# Recognition of RsfS by an antibody Fv

A helical phenylalanine marked the spot where both chains of an antibody Fv met their target, the ribosomal silencing factor RsfS from Alphaproteobacteria.

Target sequence: MALIVSTLDAEKAEDIVQIDLRGKTAVADHMVVCSGRSTRQVSALAEKLSERLKDRLGRSARAEGKGQGDWVLLDAGDVVVHIFRPEVREFYQLEKMWQDGSPAPATRPG

Starting Fv: VH: QVQLVQSGAEVKKPGSSVKVSCKASGGSLRAQPISWVRQAPGQGLEYLGWILLLYGLAKYNEKFKGRVTITADKSTSTAYMELSSLRSEDTAVYYCARLYPSGTSEESKDYWGQGTMVTVSS VL: DVVMTQSPLSLPVTLGQPASISCRSSQSLLTSLGNTFLYWFQQRPGQSPRRLIYKVSNRDSGVPDRFSGSGSGTDFTLKISRVEAEDVGVYYCMQYSESPYTFGQGTKLEIK

Nothing was measured at the bench: every structure and outcome was a computed prediction. Numbering runs sequentially along each chain. Binder residues are labelled heavy or light, and unlabelled residues belong to RsfS. Each mutant was built on, and compared with, the best design so far, called the incumbent.

## Heavy L57F and light N35Y

Heavy L57 in CDR-H2 rested on M97 and W98, while light N35 in CDR-L1 hydrogen-bonded to E90. With both made aromatic, the mutant ranked about level with the incumbent. The pose shifted: heavy F57 kept only M97, and light Y35 lay against E87. New CDR-H3 contacts may have offset the losses.

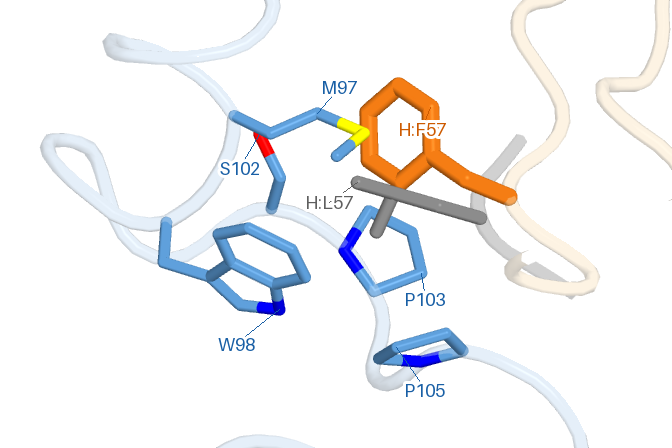
Heavy L57F is shown near M97 and W98, with the old side chain gray, the new one orange and target residues blue. Here and below, any dashes link polar atoms that lie close in one sampled model; only those that persist from model to model count as bonds in the text.

## Heavy S28Q and A31M

In CDR-H1, heavy S28 hydrogen-bonded to E64, and heavy A31 touched W71 and L73. Lengthening both left predicted affinity essentially unchanged. Heavy Q28 bonded to the G65 backbone instead, and heavy M31 added contact with E64, suggesting that these target strands accommodated bulk without rewarding it.

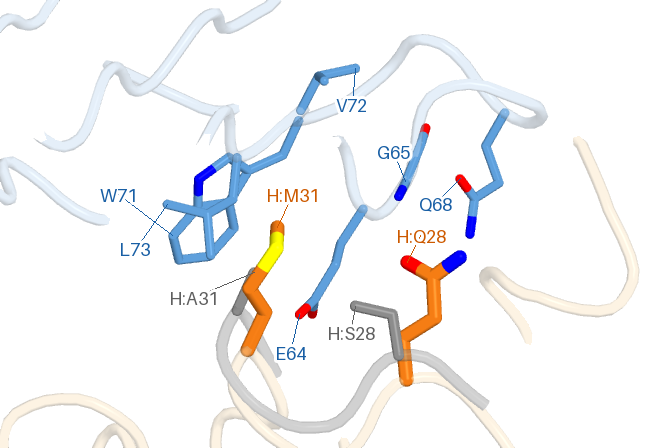
Heavy S28Q and A31M are shown with E64, G65, W71 and L73.

## Heavy R30Y

Heavy R30 in CDR-H1 formed salt bridges with E64 and D75 and leaned on L73. Tyrosine performed comparably in silico. It packed against E64 and L73 and hydrogen-bonded to D75, so a positive charge appeared dispensable.

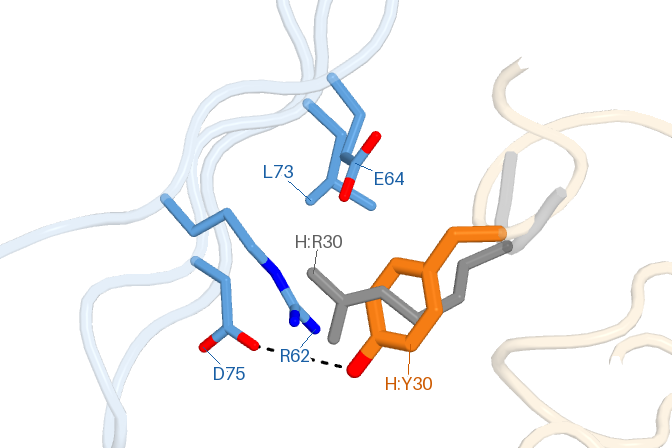
Heavy R30Y is shown among R62, E64, L73 and D75.

## Heavy G56E

Heavy G56 in CDR-H2 had no stable target contact. Introducing glutamate hardly moved the ranking. The new side chain reached P105 near the target's C terminus, probably too peripheral a contact to matter.

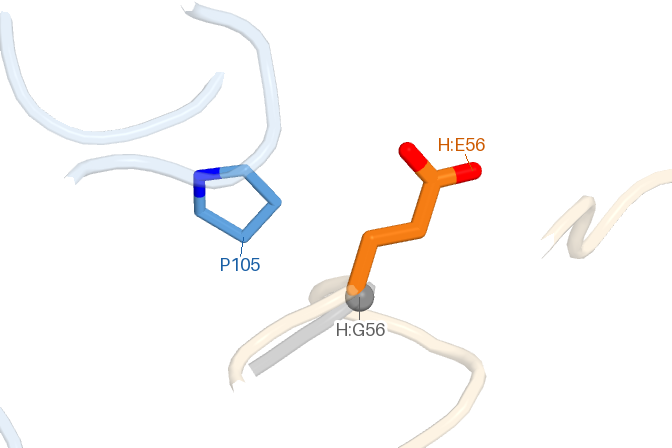
Heavy G56E is shown beside P105.

## Heavy L29Y and light L33H

Heavy L29 in CDR-H1 grazed E64, and light L33 in CDR-L1 lay against E90. Predicted affinity held steady after their replacement. Heavy Y29 found no lasting partner, while light H33 hydrogen-bonded to E90, perhaps gaining little over the bonds that water could supply.

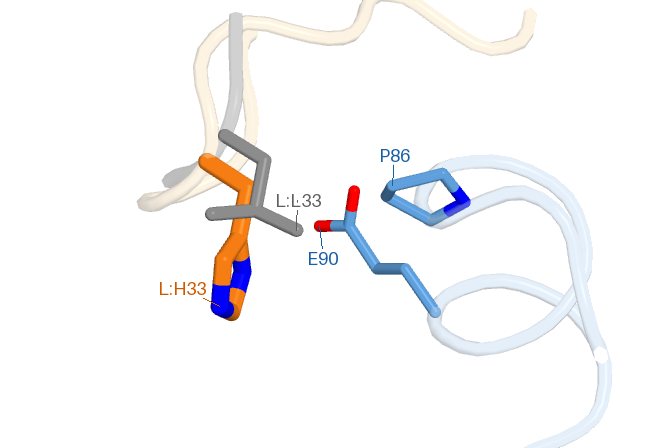
Light L33H is shown with P86 and E90.

## Heavy S28Y

Tyrosine replaced heavy S28, a hydrogen-bond partner of E64. The mutant ranked alongside the incumbent. Heavy Y28 made no persistent contact, but heavy L29 and the heavy R30 backbone engaged E64, plausibly compensating.

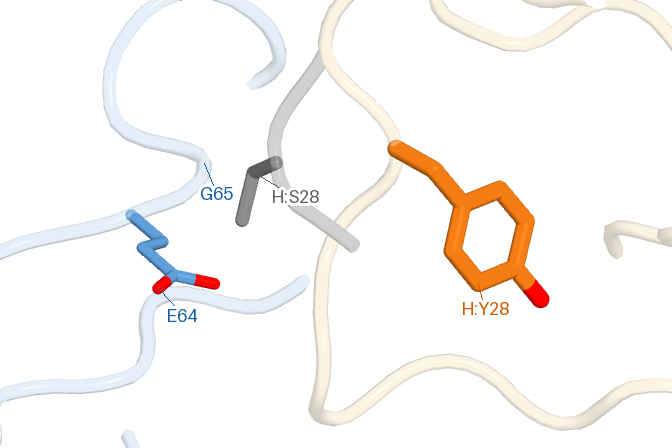
Heavy S28Y is shown near E64 and G65.

## Heavy R30N and Y55F

Heavy R30 paired with E64 and D75. Heavy Y55 in CDR-H2 sat among V27, M31, L94 and W98 and hydrogen-bonded to H82. Predicted affinity fell with the double substitution, which was not kept.

Heavy N30 hydrogen-bonded to E64 but formed no salt bridges, and heavy F55 retained hydrophobic packing but lost H82. Since heavy R30Y had been tolerated, the missing hydroxyl at heavy position 55 was the likelier cause, although no mutant isolated it.

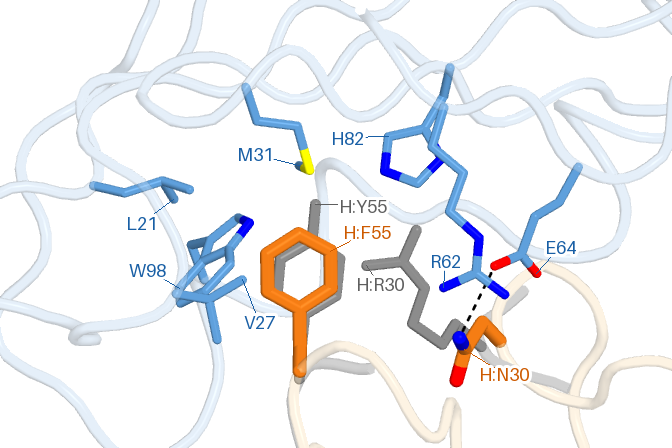
Heavy R30N and Y55F are shown with V27, M31, E64, H82 and W98.

## Heavy R30L and G56N

Leucine replaced the salt-bridging heavy R30, and asparagine replaced heavy G56, which lacked a steady partner. The pair was neutral in silico. Heavy L30 held E64 through packing and a backbone hydrogen bond, while heavy N56 stayed unengaged. Again the salt bridges seemed optional.

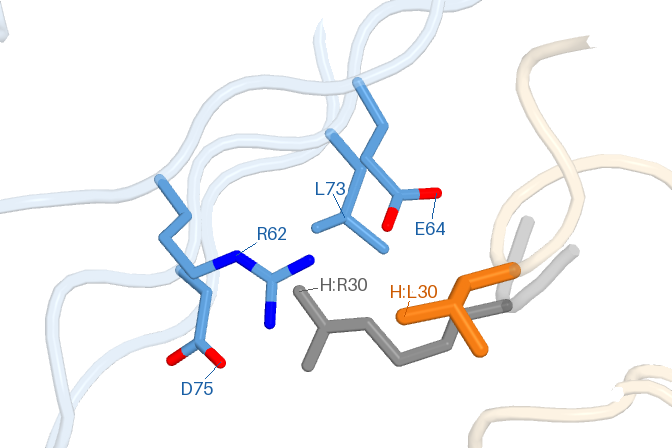
Heavy R30L is shown among R62, E64, L73 and D75.

## Light T31R and K55H

Light T31 in CDR-L1 hydrogen-bonded to E90, and light K55 in CDR-L2 formed a salt bridge with E87. The substitutions were expected to leave affinity much the same. Light R31 gained a salt bridge to E90, whereas light H55 merely touched E87 and light N35 lost its bond to E90. Gains and losses may have cancelled.

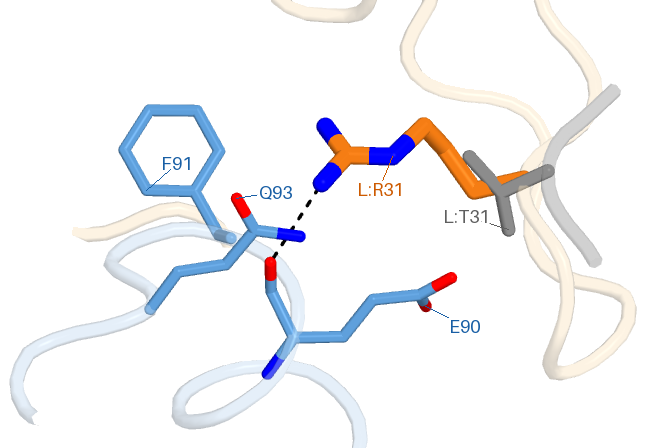
Light T31R is shown with E90, F91 and Q93.

## Light Y96H

Light Y96 in CDR-L3 packed against F91, the phenylalanine shared by both chains. With histidine there, predicted affinity rose, and this mutant replaced the starting design as the incumbent.

Light H96 still touched F91. Elsewhere, heavy P33 gained W71 and the light L33 backbone bonded to E90, while CDR-H3 lost hydrogen bonds to Q68 and D70. A smaller ring may have let the helix settle more comfortably, though the contacts offered no clear explanation.

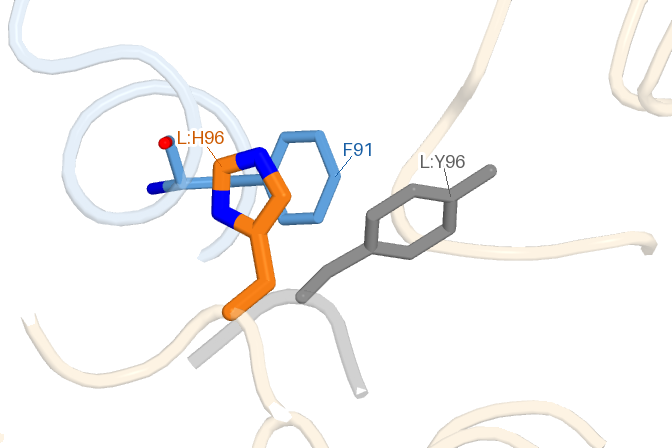
Light Y96H is shown against F91.

## Heavy W50F and L99Y

Heavy W50 in CDR-H2 contacted Y92 and M97, and heavy L99 in CDR-H3 bonded to Y92 through its backbone. The mutant roughly matched the new incumbent in rank and was set aside. Heavy F50 kept only M97, while heavy Y99 preserved the backbone bond and reached F91, possibly trading one aromatic contact for another.

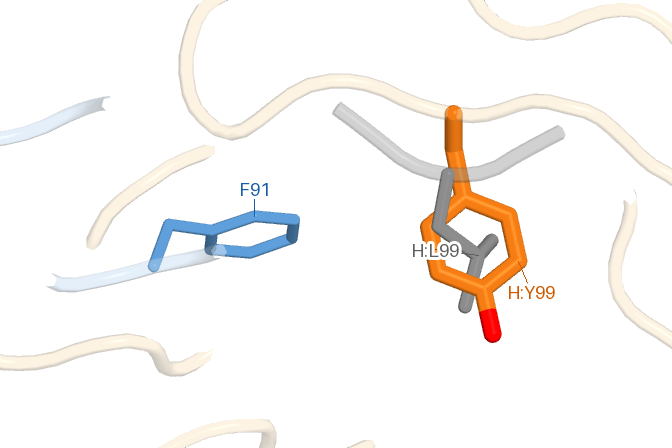
Heavy L99Y is shown beside F91.

## Heavy L52I and L57A

Within CDR-H2, heavy L52 touched W71, and heavy L57 lay on M97 and W98. The double mutant outperformed the incumbent in silico, and both substitutions were carried forward.

Heavy I52 now packed against L94 and M97, and heavy A57 retained both partners despite its size. A branched isoleucine beside a trimmed neighbour probably suited this hydrophobic helical surface, but their contributions were not separated.

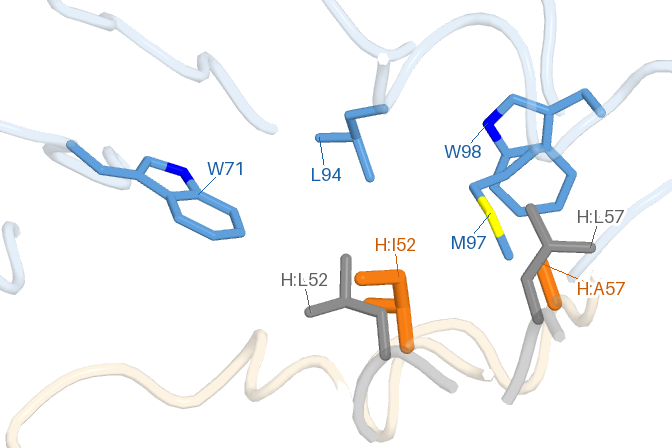
Heavy L52I and L57A are shown with W71, L94, M97 and W98.

## Heavy Y55N and S102A

Heavy Y55 now nestled among L21, V27, M31 and W98, still bonded to H82, while heavy S102 in CDR-H3 only brushed E87. Predicted affinity decreased sharply on replacing them, and the incumbent stood.

Heavy N55 kept only V27, the pose shifted, and heavy A102 remained as marginal as the serine. Emptying the hydrophobic pocket was the probable cause, since a short amide could neither fill it nor readily reach H82.

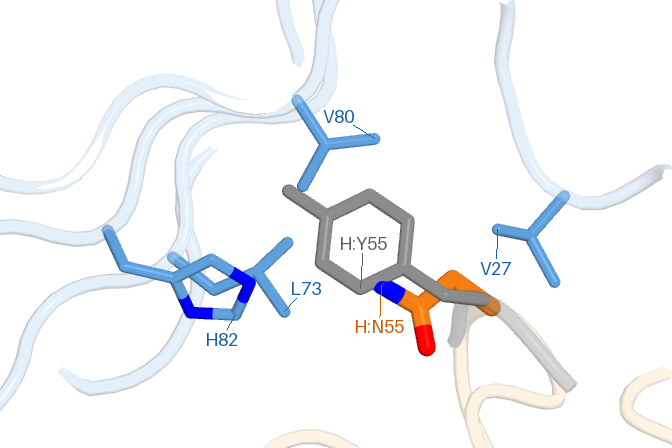
Heavy Y55N is shown with V27, L73, V80 and H82, with the old binder laid onto the new pose.

## Heavy L54I and light L33W

Heavy L54 in CDR-H2 touched V27, and light L33 contacted P86 and E90. The substitutions made no appreciable difference to the ranking and were not retained. Heavy I54 switched to L73, while light W33 added R89 and kept the backbone bond to E90. Both positions appeared permissive.

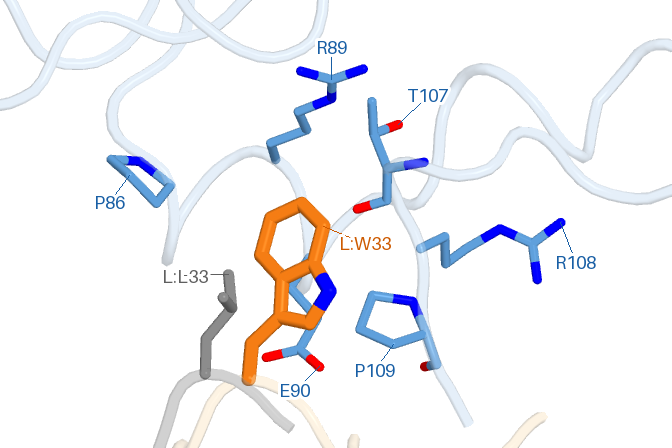
Light L33W is shown with P86, R89 and E90.

## Heavy L99M and Y100T

In CDR-H3, heavy L99 touched F91 and bonded through its backbone to Y92, while heavy Y100 hydrogen-bonded to D70 and leaned on Y92. This mutant ranked higher and became the incumbent.

Heavy M99 kept only the backbone bond, and heavy T100 just skimmed F91 and Y92. The sparser contacts did not explain the gain, though the pair may have relieved crowding in the loop.

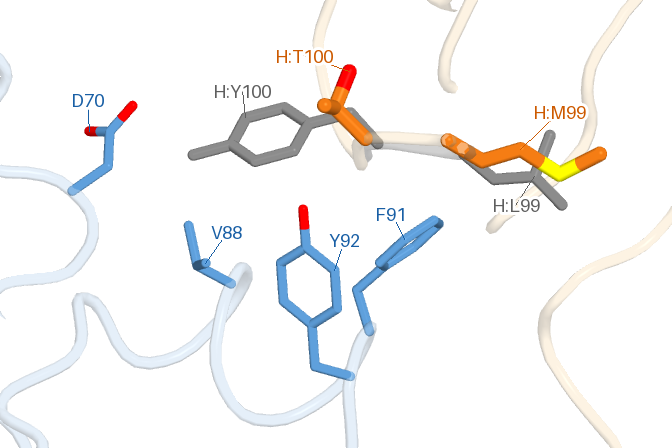
Heavy L99M and Y100T are shown with D70, V88, F91 and Y92.

## The resulting complex

The best design overall combined light Y96H with heavy L52I, L57A, L99M and Y100T. It ranked far above the start, and its interface was predicted with confidence.

Final Fv: VH: QVQLVQSGAEVKKPGSSVKVSCKASGGSLRAQPISWVRQAPGQGLEYLGWIILLYGAAKYNEKFKGRVTITADKSTSTAYMELSSLRSEDTAVYYCARMTPSGTSEESKDYWGQGTMVTVSS VL: DVVMTQSPLSLPVTLGQPASISCRSSQSLLTSLGNTFLYWFQQRPGQSPRRLIYKVSNRDSGVPDRFSGSGSGTDFTLKISRVEAEDVGVYYCMQHSESPYTFGQGTKLEIK

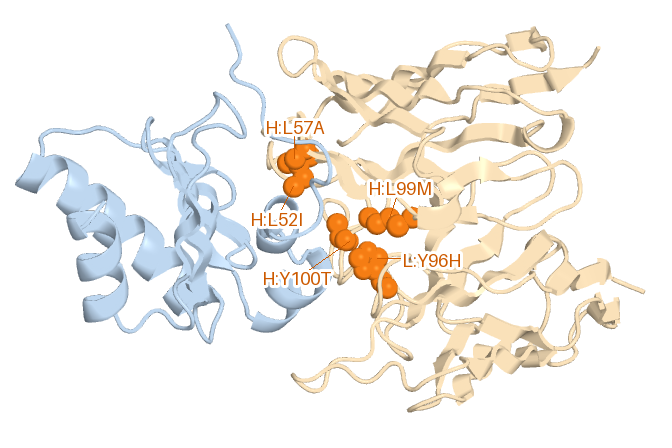
The final complex is shown with RsfS pale blue, the Fv pale orange and side chains that differ from the start as orange spheres.

## What RsfS asked of a binder

The predictions favored tyrosine at heavy position 55, with its ring in the hydrophobic pocket and a hydrogen bond to H82. Both mutants that replaced it ranked lower, so removing the hydroxyl or the ring looked best avoided, although each carried a second substitution. Nearby, the preferred pairing was heavy I52 with a small heavy A57, against L94, M97 and W98.

Around F91 and Y92, the predictions favored histidine over tyrosine at light position 96, and a flexible heavy M99 together with a compact heavy T100. Heavy P101 and light F37 supplied packing there, while light T31, N35 and K55 offered polar partners to E87 and E90.

Larger side chains, extra hydrogen bonds and new salt bridges in CDR-H1 and CDR-L1 brought no evident gain in predicted affinity. The fit against the target's hydrophobic and aromatic residues appeared to matter more than adding contacts around them.